Student: The target is a Streptomyces anti-sigma factor antagonist, and the starting design is a 77-residue minibinder.

Target: MTPIHDADRPARRLRAEQRTAAGIRVVSLHGEIDHNAKDLLRKALGPYDARPAHIVADLGGVTFLDSSGISVFIAAHQQIADAGGWLRIAAPQEAVREVLRLVTVDSVIACYPTLEQALSG

Starting design: MEELLREAWKLFLSGESPEALARLLERLMEEGDPGAAYAILHFLDIVADASKDPELRELAERKYREYKEFVRERRRR

This is the structural model for those sequences.
């Protein structure tokens, strides 16, 4: 049984908010992206209705990312690219940025230090 | 090590040759230093989860288990 000290679990649970700016879908993510977050993350990044999706995943509120989450980003990247769109990552915090660098995902999914840069990219 | 991982990503995303990726995965496991274990295991996990090719998924799962056991055996020595 998980200890009661996980009372902060709701604050760590992944949350996603979406908005559109000039045809770009901005998905703002908050919390931890781990195995438990995979379904919510998939839902937040897709599905796409009819046209190439232009998506910025704003990781400014993400405090943890592991291979489970990276797998979802990679699959989304492929699916979006197959449809003629693009996926960009914005504003990863230091720890998350280091994970992306260590696994070299930043060489296959464009990563930007700020949301503004990802939008103008 | 970064260069090998970048090449692994290229092969994975292109889908050109599962056999070439398999050979590169062997190199990653053999040439990786202790600091690279994290990156290698994560890459294998990602391929096992994200690949559209069933053969690559199974290969990555097998290599993941092999590499974990390889690292575990070394720590016992």
């Amino acid at each position: 049984m998980t200890p009661i000290h996980d009372a902060d679990r709701p604050a760590r649970r992944l949350r996603a908010e979406q908005r559109t700016a000039a045809g770009i879908r901005v998905v703002s993510l908050h919390g931890e992206i781990d195995h438990n977050a995979k379904d919510l993350l998939r839902k937040a990044l897709g599905p796409y209705d009819a046209r190439p999706a232009h998506i910025v995943a704003d990781l400014g509120g993400v405090t943890f990312l592991d291979s489970s989450g990276i797998s979802v980003f990679i699959a989304a990247h492929q699916q979006i690219a197959d449809a003629g769109g693009w996926l960009r990552i914005a504003a990863p915090q230091e720890a998350v940025r280091e994970v992306l660098r260590l696994v070299t995902v930043d060489s296959v999914i464009a990563c930007y230090p700020t949301l503004e840069q990802a939008l103008s990219g | 090590m970064e260069e090998l991982l970048r090449e692994a990503w290229k092969l994975f995303l292109s889908g050109e040759s599962p056999e070439a990726l398999a050979r590169l995965l062997e190199r990653l496991m053999e040439e990786g230093d202790p600091g690279a274990a994290y990156a290698i295991l994560h890459f294998l996990d990602i391929v096992a989860d994200a690949s559209k090719d069933p053969e690559l998924r199974e290969l990555a799962e097998r290599k993941y288990r092999e590499y974990k056991e390889f690292v575990r055996e070394r720590r016992r020595r």

How does the binder sit?

Tutor: The structures and binding effects here are all computed, with no experimental measurements behind them. Binder helices 1 and 3 cover a largely hydrophobic patch. On helix 1, Trp9 nestles among target Ile74, Val103, Thr104, Val105 and Val108 and hydrogen-bonds to the Val103 backbone. On helix 3, His42 and Ile46 lie against target Ser67, while binder Asp49 forms a salt bridge with target Lys38 and a hydrogen bond with target Ser71.

Student: What does p.Leu59Ile do?

Tutor: Predicted binding is about the same, so the starting design stays. Neither side chain at this helix 4 position keeps contact with the target. A salt bridge from binder Lys52 to target Asp82 disappears at no evident cost.

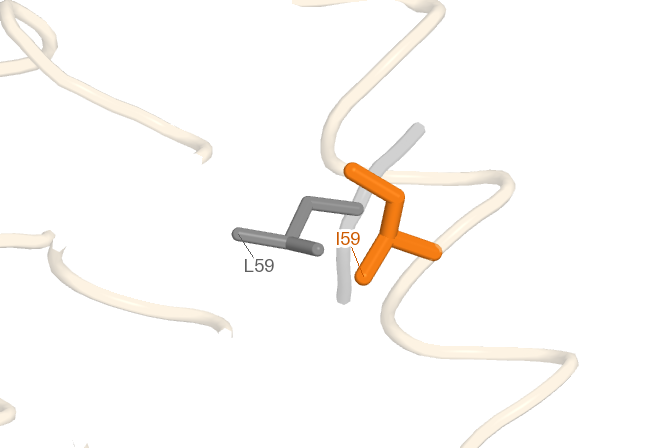
The p.Leu59Ile site, with no target residue near enough to draw; close-ups show old side chains gray, new ones orange and target residues blue. The close-ups each come from a single predicted structure, whose polar contacts are dashed; the text counts only contacts that most of the models share.

Student: And p.Leu13Glu + p.Phe43Val?

Tutor: Predicted binding is much weaker, and the binder has no reliable placement. Leu13 normally rests against target Gln78 and Val108, while binder Phe43 grazes target Val103. A charge beside that greasy patch or lost bulk in helix 3 could be responsible.

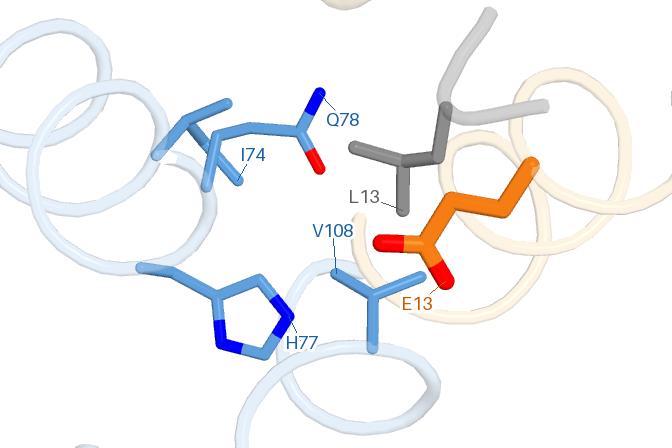
The p.Leu13Glu change, overlaid on the earlier pose, with target Ile74, His77, Gln78 and Val108.

Student: What about p.Ile46Met?

Tutor: It gives much weaker predicted binding. Ile46 fits against target Ser67, Ile70 and Ile74, whereas the methionine design cannot be placed with confidence. A longer, flexible chain may suit this spot less than a compact, branched one.

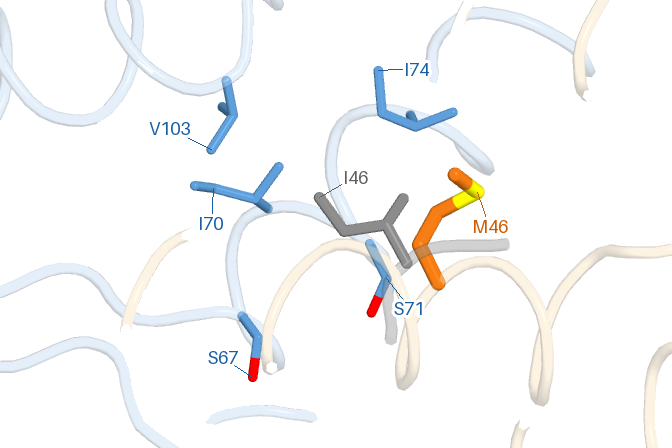
The p.Ile46Met change among target Ser67, Ile70, Ser71 and Ile74.

Student: How does p.Glu2Gln fare?

Tutor: Predicted binding is essentially unchanged, and the change is dropped. Glu2, at the start of helix 1, has no lasting target contact, and neutral glutamine only brushes target Arg101.

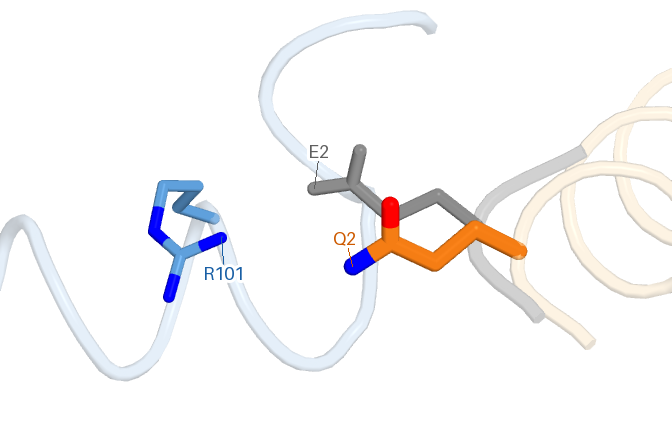
The p.Glu2Gln change beside target Arg101.

Student: What happens with p.Tyr38Phe + p.Asp45Asn?

Tutor: Predicted binding is weaker, with an uncertain pose. In helix 3, Tyr38 leans on target Leu102, and binder Asp45 hydrogen-bonds to target Ser67. Neutral asparagine may accept that bond less well, but the tyrosine's hydroxyl goes at the same time, so the cause is unresolved.

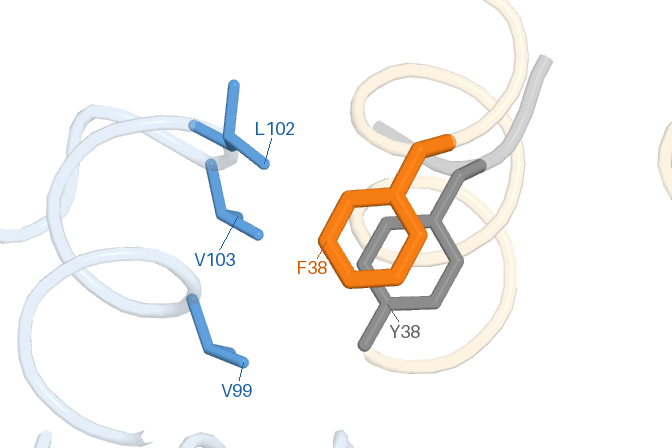
The p.Tyr38Phe change near target Val99, Leu102 and Val103.

Student: And p.Leu56Ile + p.Lys68Asp?

Tutor: Predicted binding is stronger, making this the best design so far, and both changes carry forward. These helix 4 positions have no stable target contact before or after, so the contacts don't explain the gain.

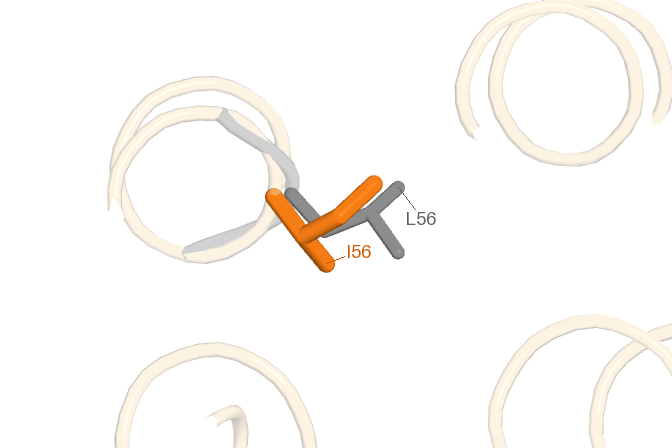
The p.Leu56Ile site, with no target residue close enough to show.

Student: What does p.Glu2Arg do?

Tutor: It makes predicted binding stronger and is kept. Glu2 only skims target Thr104 in this background, while arginine lightly reaches target Arg101, Thr104 and Asp106. A positive charge near that aspartate plausibly helps, which fits neutral glutamine making no difference.

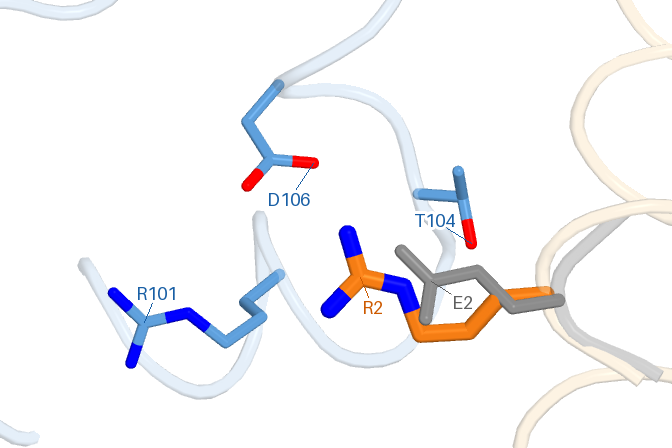
The p.Glu2Arg change with target Arg101, Thr104 and Asp106.

Student: How about p.Ala50Ile?

Tutor: Predicted binding is stronger again, and Ile50 is retained. At this point Ala50, on helix 3, meets only target Ser71, and isoleucine adds target Ile74. Covering more hydrophobic surface probably outweighs binder Trp9 losing its contact with target Val105.

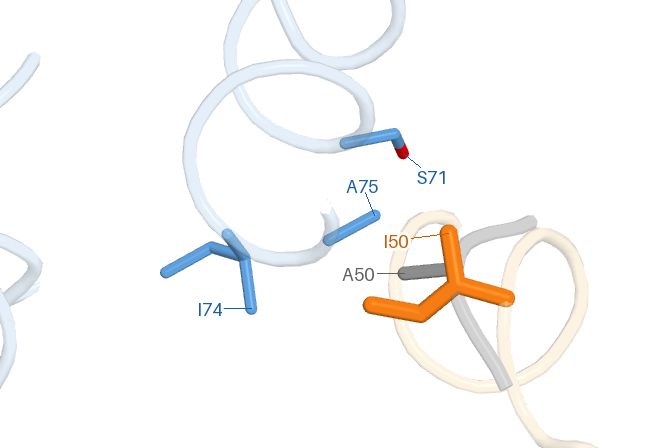
The p.Ala50Ile change beside target Ser71, Ile74 and Ala75.

Student: What comes of p.Arg6His + p.Leu13Lys?

Tutor: This design has much weaker predicted binding. On helix 1, His6 keeps arginine's contact with target Ser107 and adds a hydrogen bond to it. Binder Lys13, however, hardly reaches target Gln78 and Val108, where leucine sits snugly. That lost packing is the likelier cause, though neither change is isolated.

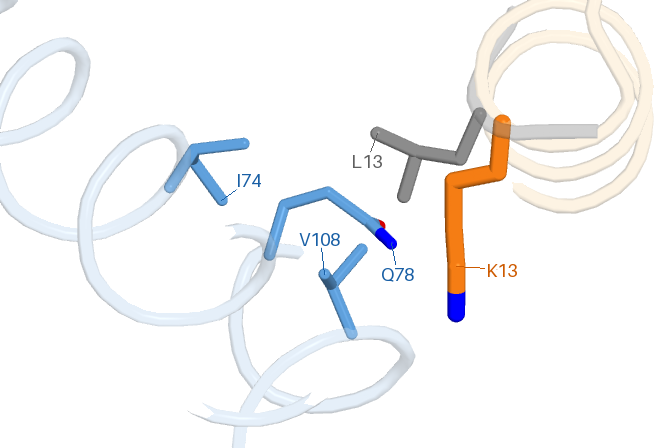
The p.Leu13Lys change near target Ile74, Gln78 and Val108.

Student: And p.Leu13Val + p.Phe43Ile?

Tutor: Predicted binding is far weaker. Val13 still meets target Gln78 and Val108 and adds His77, while binder Ile43 loses phenylalanine's faint touch on target Val103. Binder Trp9 and Phe12 gain packing, but binder Leu5 and Asp49 lose some. These mixed shifts don't explain so large a loss.

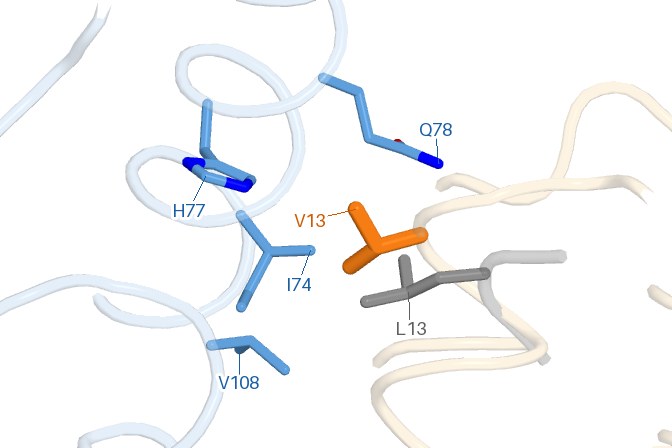
The p.Leu13Val change with target Ile74, His77, Gln78 and Val108.

Student: What does p.Phe43Thr do alone?

Tutor: By itself it makes predicted binding much weaker. Either residue only grazes target Val103; elsewhere, binder Leu5 loses that valine and binder Trp9 regains target Val105. Phe43 may brace the binder's own helices, which could also contribute to both earlier losses involving this position.

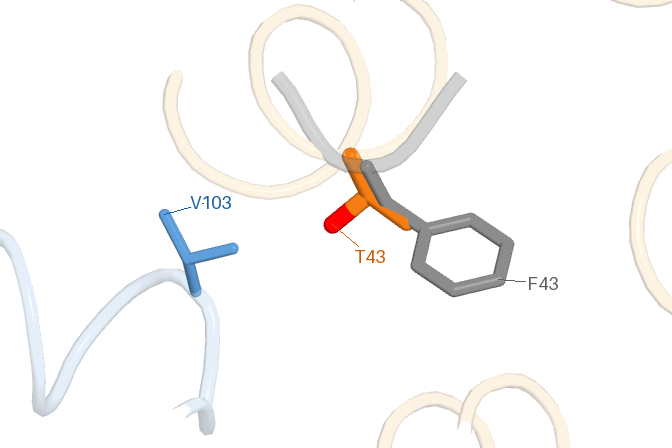
The p.Phe43Thr change beside target Val103.

Student: How does p.Trp9Phe fare?

Tutor: Predicted binding becomes much weaker. Phenylalanine still reaches target Ile74 and Val108 and lies against Val103, but it loses target Thor104 and lacks the indole NH that bonds to the target's Val103 backbone. That bond and the larger ring probably both matter. Binder Arg2 also ends up near the like charge of target Arg101.

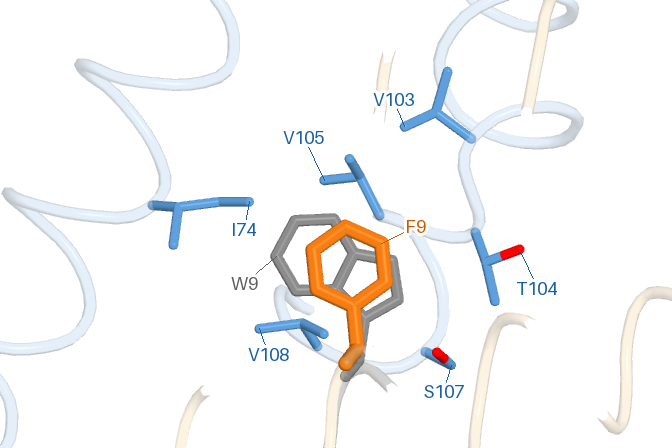
The p.Trp9Phe change among target Ile74, Val103, Thr104 and Val108.

Student: What about p.Ile50Thr?

Tutor: The result is weaker predicted binding. Threonine keeps target Ser71 but loses target Ile74. As with alanine, a smaller side chain seems to leave that hydrophobic surface uncovered, and a new backbone hydrogen bond from binder Leu13 to target Gln78 does not compensate.

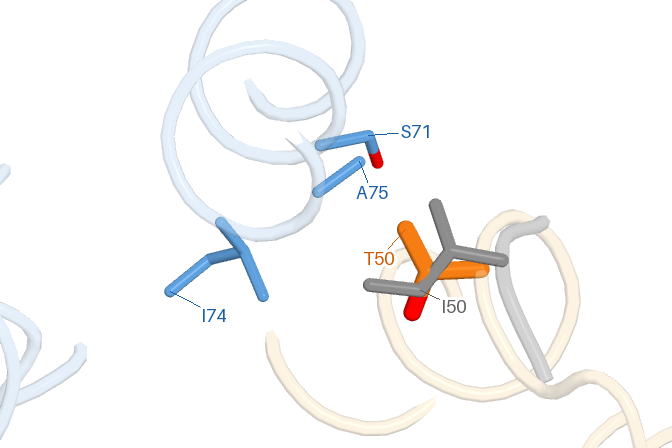
The p.Ile50Thr change near target Ser71, Ile74 and Ala75.

Student: And p.Tyr38Phe + p.Ile46Val?

Tutor: Predicted binding is stronger, and both join the best design so far. Phe38 keeps target Leu102 and Val103 and adds Val99, a nonpolar cluster that should suit a ring without a hydroxyl. Binder Val46, still compact and branched, retains target Ser67, Ile70 and Ser71. Neither earns sole credit, though the result casts suspicion on p.Asp45Asn in the earlier pairing.

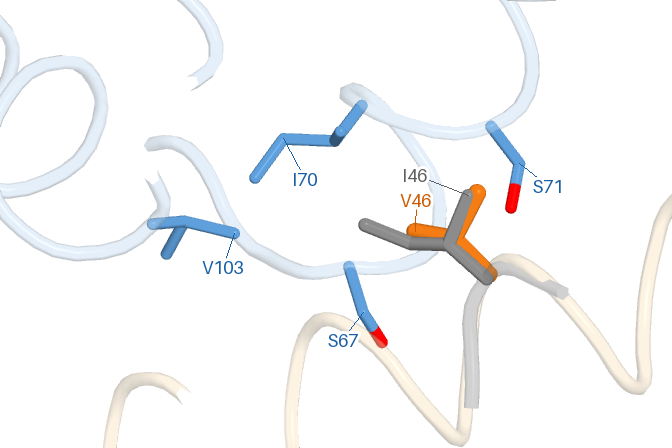
The p.Ile46Val change with target Ser67, Ile70, Ser71 and Val103.

Student: What happens with p.Arg2Tyr + p.Leu13Tyr?

Tutor: Together they give much weaker predicted binding. In the best design so far, Arg2 forms a salt bridge with target Asp106 and a hydrogen bond to the target's Arg101 backbone. Binder Tyr2 loses both and rests on target Leu102 and Thr104. Binder Tyr13 gains contacts, including hydrogen bonds to target His77 and the Gln78 backbone. Losing arginine may outweigh these, or the bulkier residue 13 may itself fit poorly.

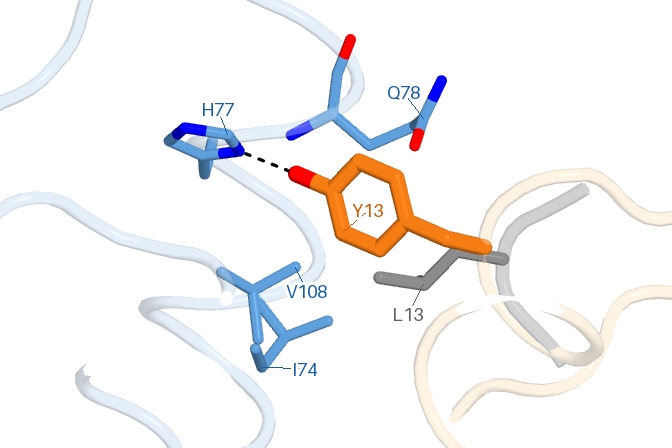
The p.Leu13Tyr change among target Ile74, His77, Gln78 and Val108.

Student: How about p.Phe38Ile + p.Ala39Tyr?

Tutor: Predicted binding is weaker. Ile38 gives up the ring's contacts with target Val99, Leu102 and Val103. Binder Tyr39 presses on the latter two, which alanine only brushes, but a ring at this neighbouring position is apparently no substitute.

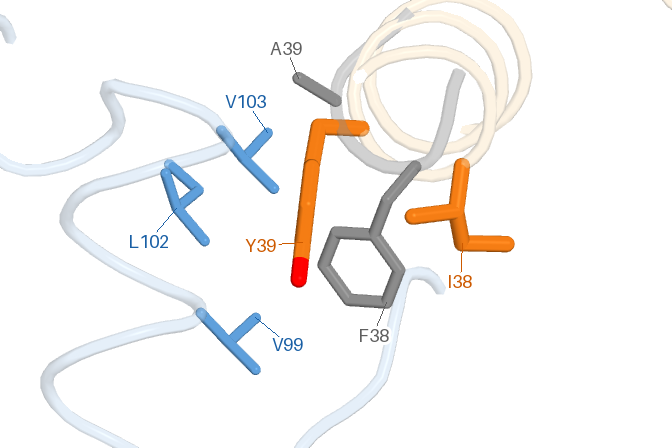
The p.Phe38Ile + p.Ala39Tyr changes beside target Val99, Leu102 and Val103.

Student: And p.Ala39His?

Tutor: That leaves predicted binding much weaker. Histidine lies against target Leu102 but loses alanine's light touch on target Val103. A polar ring may be costly to bury here, and with tyrosine also appearing in a losing design, space may be tight.

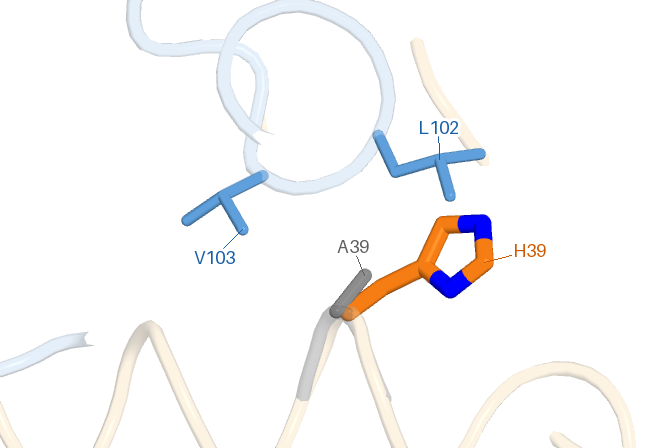
The p.Ala39His change near target Leu102 and Val103.

Student: What does p.Trp9His do?

Tutor: Predicted binding is far weaker. Histidine retains target Thr104 and Val108 but loses target Ile74 and the bond to the Val103 backbone. Binder Leu5, Phe38 and Asp45 also shed contacts. Alongside the phenylalanine result, this suggests the site needs tryptophan's reach as well as its hydrogen-bond donor.

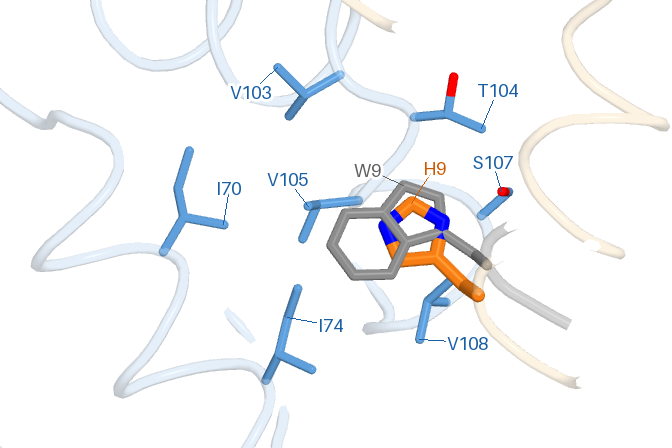
The p.Trp9His change among target Ile74, Val103, Thr104 and Val108.

Student: How does p.Leu5Trp fare?

Tutor: It has weaker predicted binding. Leu5, on helix 1, touches target Val103 and Thr104. Tryptophan keeps only the threonine, and binder Arg2 stops resting against that same residue. The big ring may be unable to settle where leucine fits.

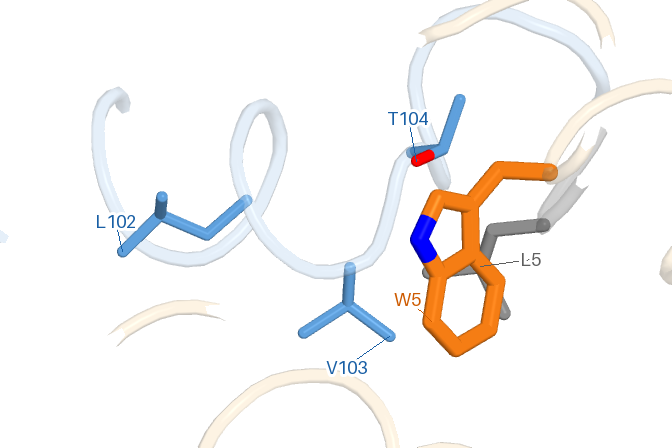
The p.Leu5Trp change beside target Leu102, Val103 and Thr104.

Student: Which design is best overall?

Tutor: The one carrying p.Glu2Arg + p.Tyr38Phe + p.Ile46Val + p.Ala50Ile + p.Leu56Ile + p.Lys68Asp. Its predicted binding is much stronger than the starting design's, and its interface is modelled with confidence.

Final design: MRELLREAWKLFLSGESPEALARLLERLMEEGDPGAAFAILHFLDVVADISKDPEIRELAERKYREYDEFVRERRRR

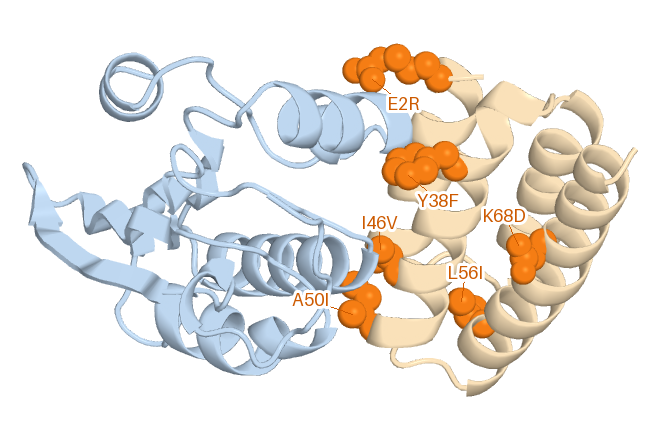
The final complex, with the target pale blue, the binder pale orange and side chains that differ from the start as orange spheres.

Student: So what does this target want from a binder?

Tutor: The predictions favor a closely fitted hydrophobic centre. On helix 1, that means Trp9 bonding to the target's Val103 backbone, flanked by binder Leu5 and Leu13. On helix 3, it means an aromatic ring at 38 against target Val99, Leu102 and Val103, a compact branched residue at 46 against target Ile70, and isoleucine at 50 reaching target Ile74 and Ala75. Binder Ala39 is best left small and Phe43 bulky.

Around that centre, they favor matched polar partners: binder Arg2 with target Asp106, binder Asp45 with target Ser67, and binder Asp49 with target Lys38 and Ser71. Binder His42 also sits against target Asp66, Ser67 and Val103, though support for it and Asp49 comes from contacts alone.

They disfavor smaller rings at binder position 9, tryptophan at 5, histidine at 39, methionine at 46 and threonine at 43 or 50. Replacing Leu13, particularly with a charged residue, also looks unfavorable, although that evidence comes only from paired changes.